Designing a minibinder against a lumazine-binding family protein

The target is a lumazine-binding family protein from Xanthomonadaceae.

Target sequence: MDQAMKKMMRAFETGDANLAFEVLRKDGAVLGYSTSRGQVVTQTTEEWAKGFQGKPADDEAQRKRSYEIVDVTEHAAVVKLTLDYPAWKGLDYLALSKIDGKWMIVSKSWSGQRKP

Starting binder sequence: QSIIARMRASSSAELDVRAGRIRLTLYVIPEHMDGDYEIEAPPSLRPRAEALANRLLDAYPANDEARFRRILSEAGADARFRRPER

This is the structural model for those sequences.
Amino acid sequence: MDQAMKKMMRAFETGDANLAFEVLRKDGAVLGYSTSRGQVVTQTTEEWAKGFQGKPADDEAQRKRSYEIVDVTEHAAVVKLTLDYPAWKGLDYLALSKIDGKWMIVSKSWSGQRKP
Amino acid sequence: QSIIARMRASSSAELDVRAGRIRLTLYVIPEHMDGDYEIEAPPSLRPRAEALANRLLDAYPANDEARFRRILSEAGADARFRRPER
């Protein structure tokens, strides 16, 4: 499990979608609530990962990420990921399944807010 | 450079869109092909402001720069990136 999360963190740091897909199921679900739209917005993990730009973000040096394994069983886990960026505070709950001996992220439920 | 690409490049990127008495601040949800907005407009114009914001943000996940710019033009809107304050 630690390997999967380290790889996901490196994908965030580098903007490398290919690295992200080593631990993301492409057919997974990413859902978050938009306060401005008043509703949940939905993407596949593949659609979500297309936002990675192939390079670090301009403010990568100021981005802080941490995660906590909330619970883990033999085949299922939940991780809480906290994103503390210059202009954004985010909270992601990642669901993982062990698939063919590998921990894979199968969904993300997120919330966050803009920092003025 | 593409407006959409500039919005994606930084978590601090904010696009200030002004159409008459409507002011929108569009921003990205970092590392997503998605965005959100804040509105400053008279109450009577708020529905129009919401429609404009939603049309612009529908073009953002589609990565459709031509559509994004067309929506701005049709609304008579001026769009400028905001300097980061931090």
């Amino acid at each position: 499990m630690d390997q999967a999360m380290k790889k996901m963190m490196r994908a965030f740091e580098t903007g490398d979608a290919n690295l992200a897909f080593e631990v993301l199921r492409k057919d997974g679900a990413v859902l978050g609530y938009s306060t401005s739209r008043g509703q949940v917005v939905t993407q596949t993990t593949e659609e979500w990962a297309k936002g990675f730009q192939g390079k670090p973000a301009d403010d990568e040096a100021q981005r802080k990420r941490s995660y906590e394994i909330v619970d883990v069983t033999e085949h299922a886990a939940v991780v809480k990921l906290t994103l503390d960026y210059p202009a954004w505070k985010g909270l992601d709950y990642l669901a993982l399944s062990k698939i063919d001996g590998k921990w894979m992220i199968v969904s993300k439920s997120w919330s966050g807010q803009r920092k003025p | 450079q593409s407006i959409i690409a500039r919005m994606r490049a930084s978590s601090s990127a904010e696009l200030d869109v002004r159409a008459g008495r409507i002011r929108l601040t569009l921003y990205v949800i970092p590392e997503h092909m998605d965005g959100d907005y804040e509105i400053e407009a008279p109450p009577s114009l708020r529905p129009r402001a919401e429609a404009l914001a939603n049309r612009l943000l529908d073009a953002y996940p589609a990565n459709d720069e031509a559509r994004f710019r067309r929506i701005l033009s049709e609304a008579g809107a001026d769009a400028r990136f905001r300097r980061p304050e931090r």

All structures and binding effects described here are computed, not measured.

1. The first variant changes the binder from P to L at position 30, in a loop, and from D to H at position 36, in strand 3. The starting design cannot be placed reliably on the target, so neither original residue has assignable contacts. The pair is predicted to be deleterious. The variant's placement is also uncertain, leaving no structural explanation, and the starting design remains the running best.

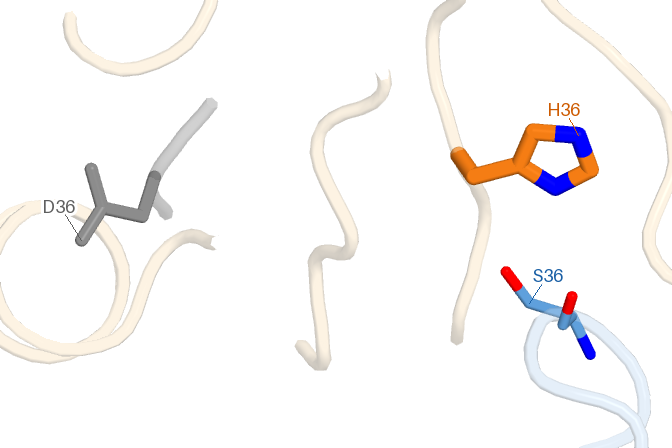
D to H at position 36 near target S36, with the old binder laid onto the new pose and the old side chain in gray, the new in orange and target residues in blue. Throughout, dashed lines are the polar contacts of just the one model drawn; the text goes by what most predictions agree on, which may be fewer bonds.

2. Next come E to V at loop position 31 and N to L at position 54, in helix 2, again with no known partners for the old residues. Predicted affinity is lower. Both replacements trade polar side chains for hydrophobic ones, but no dependable binding mode emerges to show which matters.

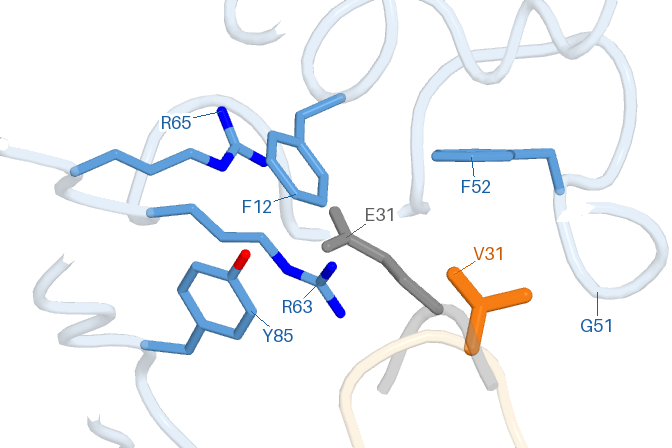
E to V at position 31, with target F12, R63, R65 and Y85.

3. This variant combines M to N at position 33, in strand 3, with P to R at position 61, in helix 2. Neither old residue has defined contacts. The replacements are predicted to stabilize the complex, and both enter the running best. A credible pose appears, in which binder N33 hydrogen-bonds to target Q43 and the backbone of E47, and rests against W48 and G51. Binder R61 lies near the like-charged target R37. The new amide's hydrogen bonds may help settle the binder, although neither replacement is tested alone.

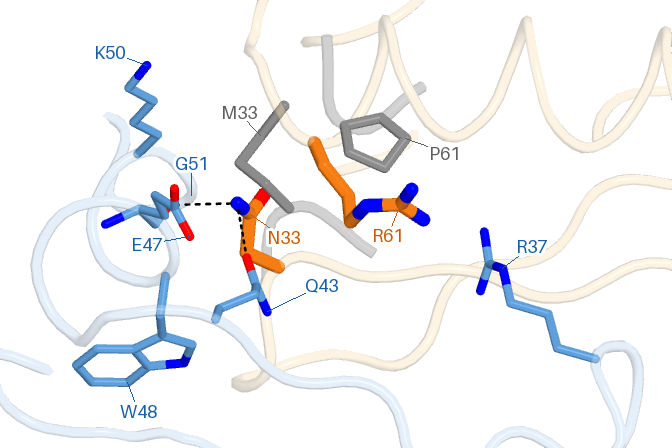
M to N at position 33 and P to R at position 61, with target R37, Q43, E47, W48 and G51.

4. The replacement S to R at position 10 alters a loop residue that only grazes target D59 and R63. It is predicted to be roughly neutral and is not kept. The arginine lies against target D58 without forming a salt bridge, which may be why a positive charge gains nothing beside this acidic patch.

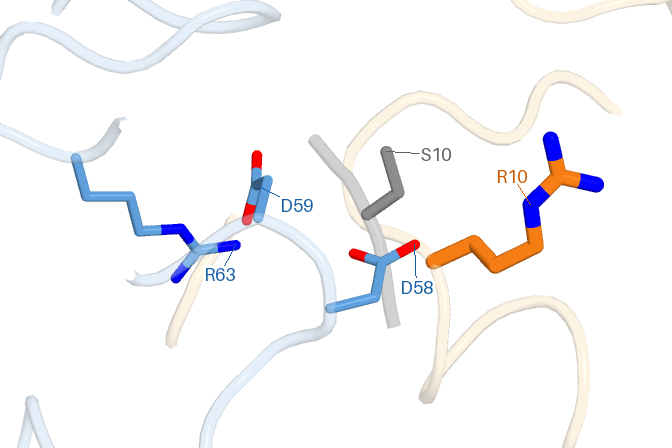
S to R at position 10, with target D58, D59 and R63.

5. With R to E at position 61, the binder reverses the charge next to target R37. This is expected to reduce affinity, so the arginine stays. Binder E61 does form a salt bridge with target R37, but binder D34 loses its own bridge to that residue and hydrogen-bonds to target Q43 instead. The new ion pair seems to displace an existing one, a reason to check whether a charge already has a partner.

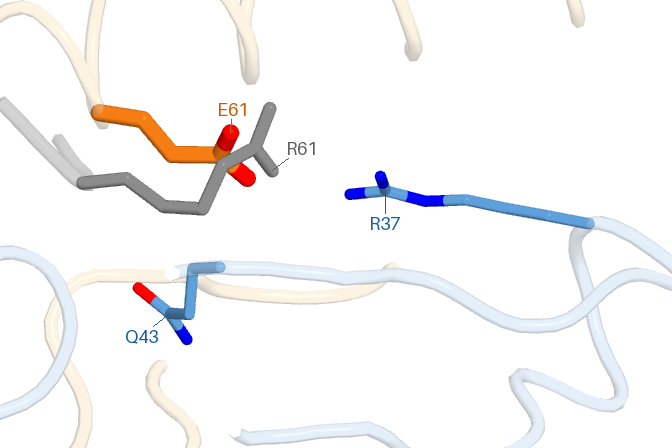
R to E at position 61, with target R37 and Q43.

6. Here E to K at position 31 accompanies N to T at position 33. Binder E31 nestles against target F12, L83 and Y85, forms salt bridges with R63 and R65, and hydrogen-bonds to Y85, with backbone hydrogen bonds linking it to W48 and K108. Binder N33 bonds to target Q43 and E47. Predicted affinity is far lower, and the variant is dropped. It has no reliable pose. Lysine would plausibly repel the target arginines, and threonine may not reach the amide's partners.

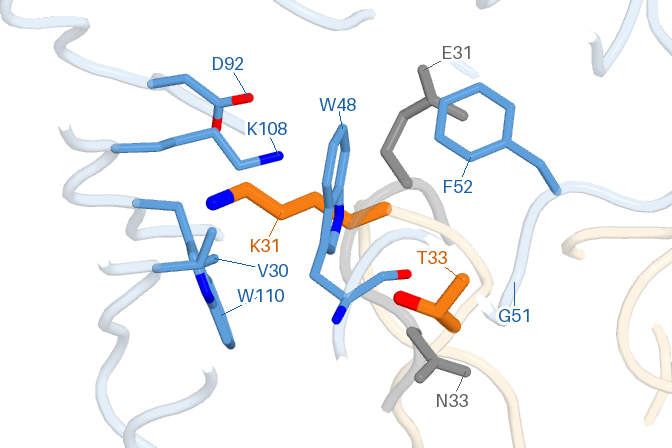
E to K at position 31 and N to T at position 33, overlaid on the earlier pose with target W48, G51, D92, K108 and W110.

7. The replacements are A to I at position 9, in helix 1, and E to R at position 31. Binder A9 shares a backbone-to-backbone hydrogen bond with target D58, while binder E31 pairs with target R63 and R65. Together they are predicted to destabilize the complex greatly, and neither is kept. The pose becomes uncertain. Charge reversal at position 31 is again a suspect, though the bulkier isoleucine could contribute.

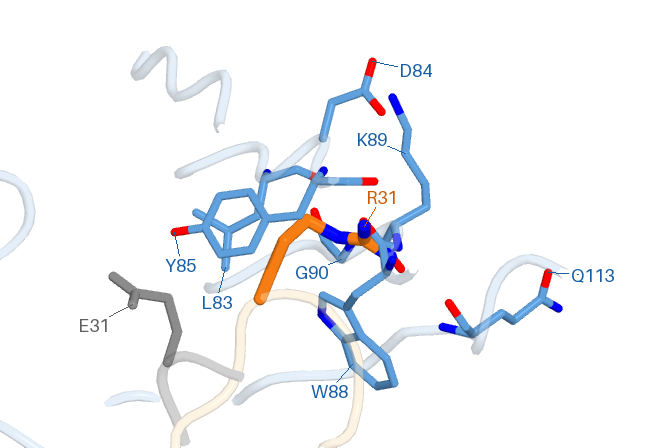
E to R at position 31, overlaid on the earlier pose with target L83, Y85 and W88.

8. In strand 3, Y to D at position 37 replaces a ring that leans on target S36. This is predicted to be strongly deleterious, and the tyrosine is retained. The variant cannot be positioned with confidence. So modest a contact hardly explains the loss; perhaps the ring also supports the binder's strand, a structure that aspartate tends to disfavor.

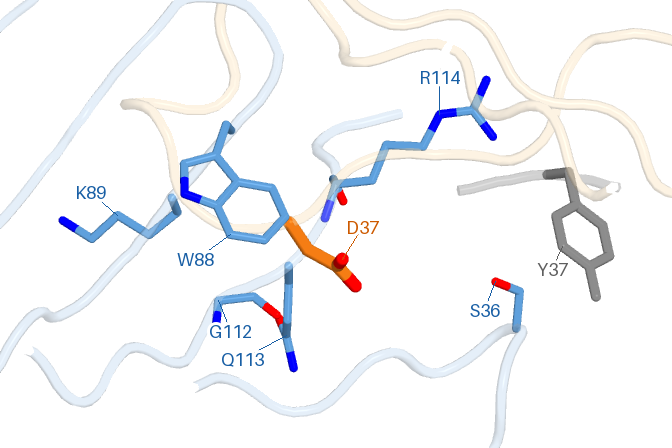
Y to D at position 37, overlaid on the earlier pose with target S36, W88 and R114.

9. This variant pairs A to K at position 9 with D to T at position 36. Binder A9 bonds to the backbone of target D58, and binder D36 touches and hydrogen-bonds to target S36. The pair is expected to reduce affinity sharply and is set aside. No trustworthy pose remains, so the effect of adding a long cation cannot be separated from that of losing a carboxylate.

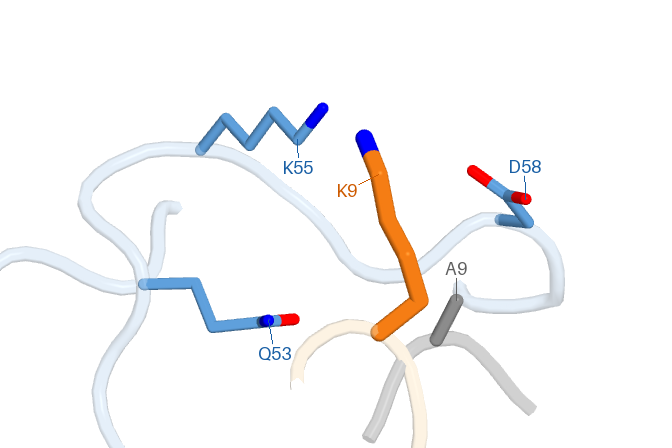
A to K at position 9, overlaid on the earlier pose with target Q53, K55 and D58.

10. The loop replacement H to W at position 32 removes a histidine that hydrogen-bonds to target D92 and K108, contacts K108 and W110, and has a backbone hydrogen bond with Q43. Predicted affinity is about unchanged, and the running best keeps histidine. The tryptophan lies against target V30, L31, V41, Q43, W48 and W110, while binder S10 gains a hydrogen bond to target D58. Broader packing appears to offset the lost polar bonds.

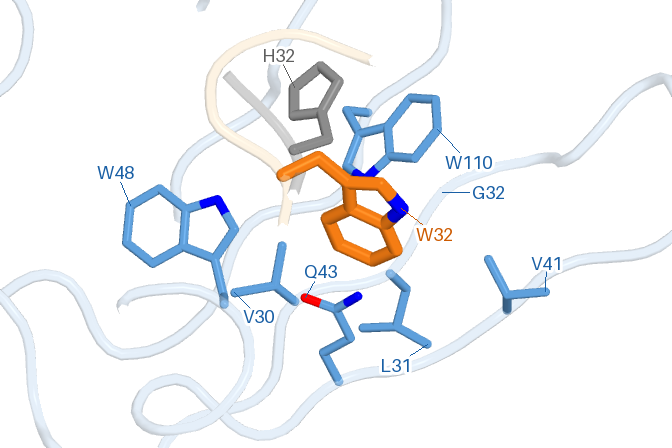
H to W at position 32, with target V30, L31, V41, Q43, W48 and W110.

11. Now H to W at position 32 comes with A to D at position 9. The histidine bonds to target D92 and K108, and the alanine to the backbone of target D58. The combination is predicted to destabilize the complex and is not adopted. Binder D9 forms a salt bridge with target K55 in place of the backbone bond, and binder W32 now contacts target W48 and L83. Since tryptophan alone is about neutral, the aspartate probably causes the loss, by itself or in combination.

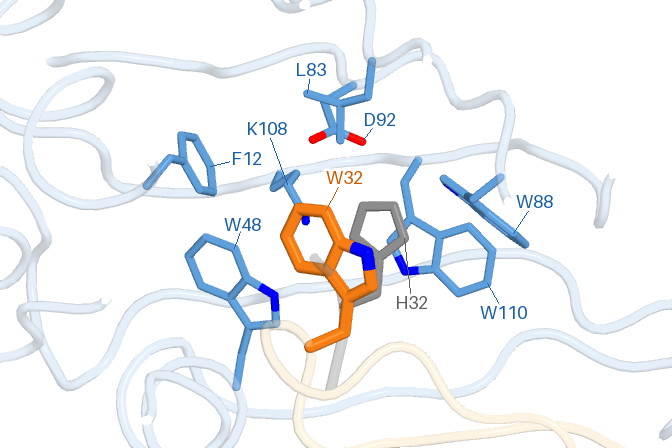
H to W at position 32, with target W48, L83, D92, K108 and W110.

12. The next replacements are R to K at position 8, in helix 1, and N to P at position 33. Binder R8 rests on target Q53, and binder N33 bonds to target Q43 and E47. Predicted affinity is much lower, leaving the running best unchanged. The binding mode is no longer defined. Proline lacks the side-chain amide and fits poorly in strands, making it a likely cause, but lysine's share is unknown.

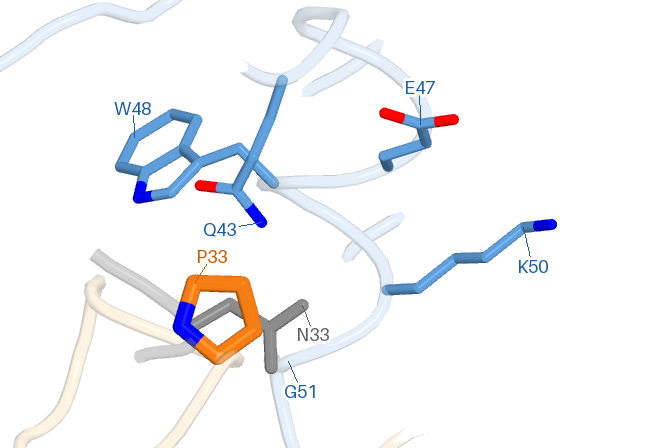
N to P at position 33, with target Q43, E47, W48 and G51.

13. In helix 2, A to Y at position 62 enlarges a residue that scarcely reaches target K50. The replacement is predicted to be beneficial and joins the running best. The tyrosine settles against target Q43 and E47, and the pose shifts. New backbone hydrogen bonds link binder R8, V28 and N33 to target R63, W88 and W48, respectively. Binder E14 loses its salt bridge to target R114, and binder I29 and P30 leave target W110 and Y85. The ring probably covers surface that alanine cannot, though the wider rearrangement may matter as much.

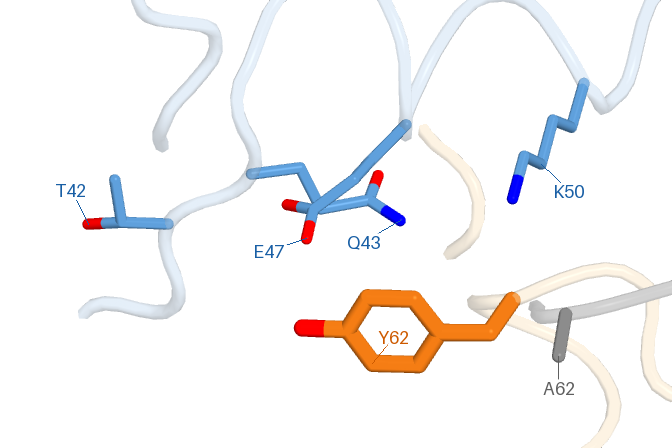
A to Y at position 62, with target T42, Q43, E47 and K50.

14. This variant carries R to Y at position 8 and E to S at position 31. Binder R8 contacts target G51 and Q53 and has a backbone bond with R63. Binder E31 sits against target F12, L83 and Y85 and pairs with R65. The variant is predicted to be highly deleterious and is discarded. In a shifted pose, binder Y8 keeps the packing but loses the backbone bond, while binder S31 hydrogen-bonds to target W88 and D92. Serine likely cannot replace glutamate's reach and charge, although either replacement could be costly.

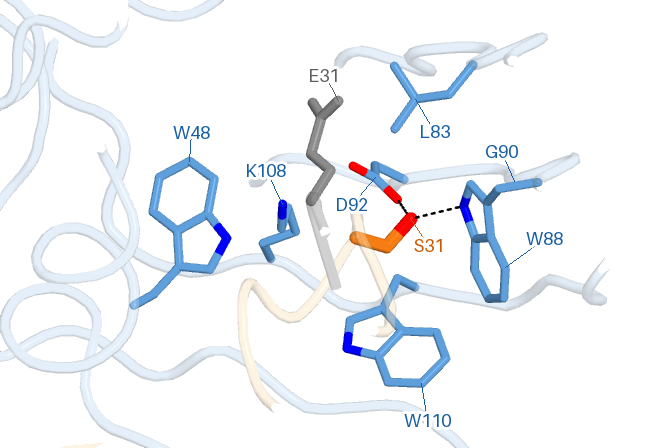
E to S at position 31, with target W48, L83, W88, D92, K108 and W110.

15. The strand 3 replacement D to G at position 34 removes a side chain that hydrogen-bonds to target S34 and fits against S34 and W110. It is predicted to destabilize the complex severely, so aspartate stays. Glycine makes no lasting target contact, and the binder shifts. Binder S11 loses contacts with target D59 and Y85, although binder E14 regains its salt bridge to target R114. The aspartate seems to anchor the strand, which flexible glycine may also loosen.

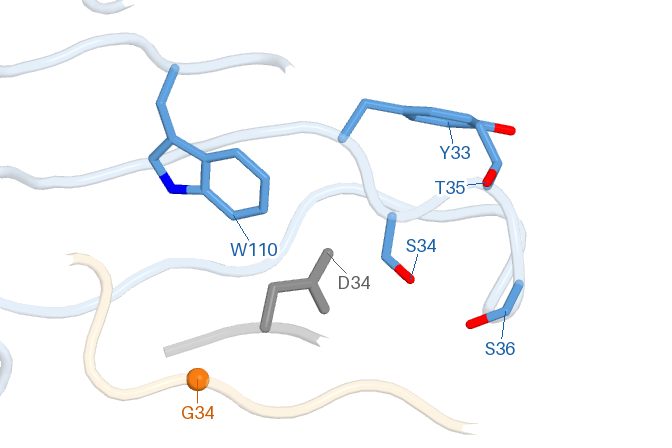
D to G at position 34, with target S34, S36 and W110.

16. Here R to N at position 8 joins G to N at position 35, in strand 3. Binder R8 engages target G51, Q53 and R63, and binder G35 has a backbone hydrogen bond with target S36. The pair is expected to reduce affinity greatly and is not carried forward. Binder N8 touches only target Q53, the backbone bond at position 35 moves to target R37, and binder E31 loses contact with target L83. Shortening one side chain and crowding the glycine site could each disturb the fit.

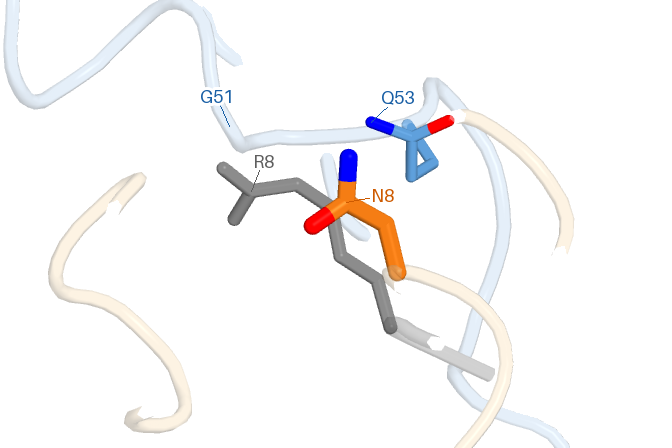
R to N at position 8, with target G51 and Q53.

17. The replacements are R to H at position 8 and R to Q at position 61. Binder R8 meets target G51, Q53 and R63, while binder R61 lies along target V41 and Q43, with a backbone bond to Q43. Predicted affinity is far lower, and both arginines stay. The new residues preserve those contacts, and binder Q61 even adds a hydrogen bond to target R37, so local contacts do not explain the result. Losses elsewhere may contribute: binder V28 loses its bond to target W88, and binder D34 and Y37 their packing against target S34 and S36.

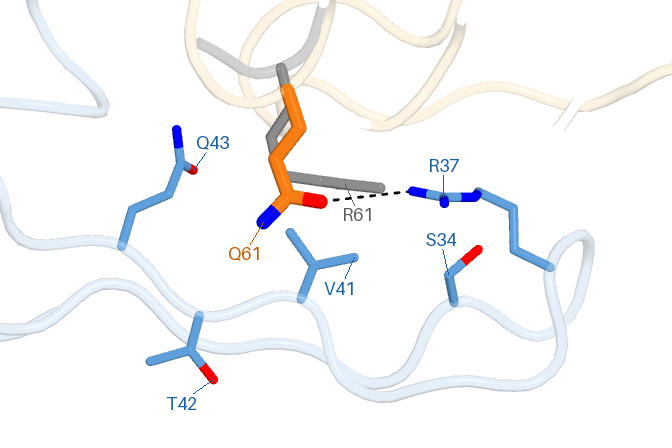
R to Q at position 61, with target R37, V41 and Q43.

18. This variant combines A to G at position 5, in helix 1, with I to D at position 29, in strand 2. Binder A5 only brushes target Q53, whereas binder I29 contacts target W88 and G112. The pair is expected to enhance affinity and enters the running best. Binder G5 remains marginal, and binder D29 still touches target W88. Binder P30 and H32 gain packing against target Y85 and D92, and binder E31 switches its salt bridge from target R65 to K108. A better-seated loop may explain the gain, but neither replacement can be credited alone.

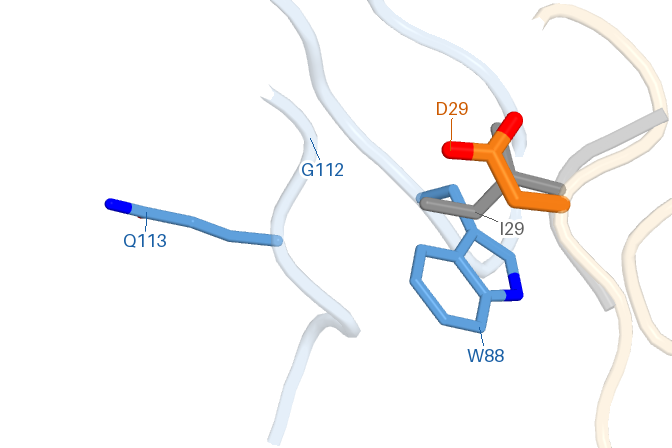
I to D at position 29, with target W88, G112 and Q113.

The overall best design is variant 18, whose predicted affinity is far higher than that of the start. It carries A to G at position 5, I to D at position 29, M to N at position 33, P to R at position 61 and A to Y at position 62, and its interface is modelled with confidence.

Final binder sequence: QSIIGRMRASSSAELDVRAGRIRLTLYVDPEHNDGDYEIEAPPSLRPRAEALANRLLDAYRYNDEARFRRILSEAGADARFRRPER

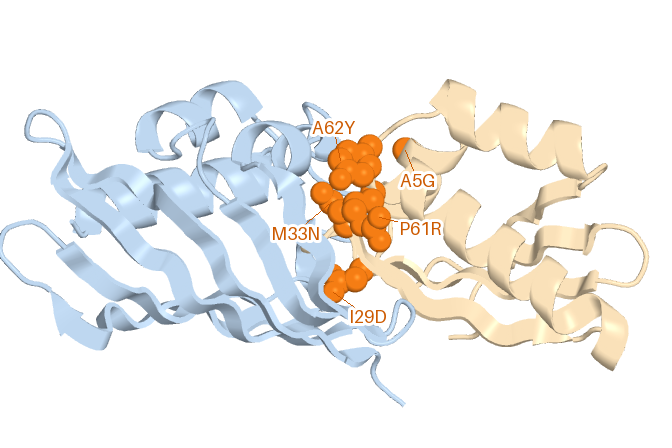
The whole final complex, with the target in pale blue, the binder in pale orange and side chains that differ from the start as orange spheres.

Against this target, the predictions favor an interface built around binder positions 29 to 37, where mostly polar side chains combine packing with hydrogen bonds. Single replacements support aspartate over glycine at 34, against target S34 and W110, and tyrosine over aspartate at 37, against target S36. Paired replacements suggest, less directly, a long acidic side chain at 31 for target F12, L83, Y85 and K108, a small amide at 33 for target Q43, and glycine at 35. Position 32 accepts histidine or tryptophan, and position 29 accommodates aspartate.

On the binder's helices, the predictions favor arginine at 61 and an aromatic ring at 62, along target V41, Q43 and E47. They also lean toward arginine at 8, against target G51 and Q53, and a small residue at 9, whose backbone pairs with target D58 and D59, though neither position is varied alone. The changes to avoid are those that accompany predicted losses: a positive or short side chain at 31, proline or glycine in place of the polar anchors at 33 and 34, and acids at 9 or 61 that gain a salt bridge at the expense of an existing bond.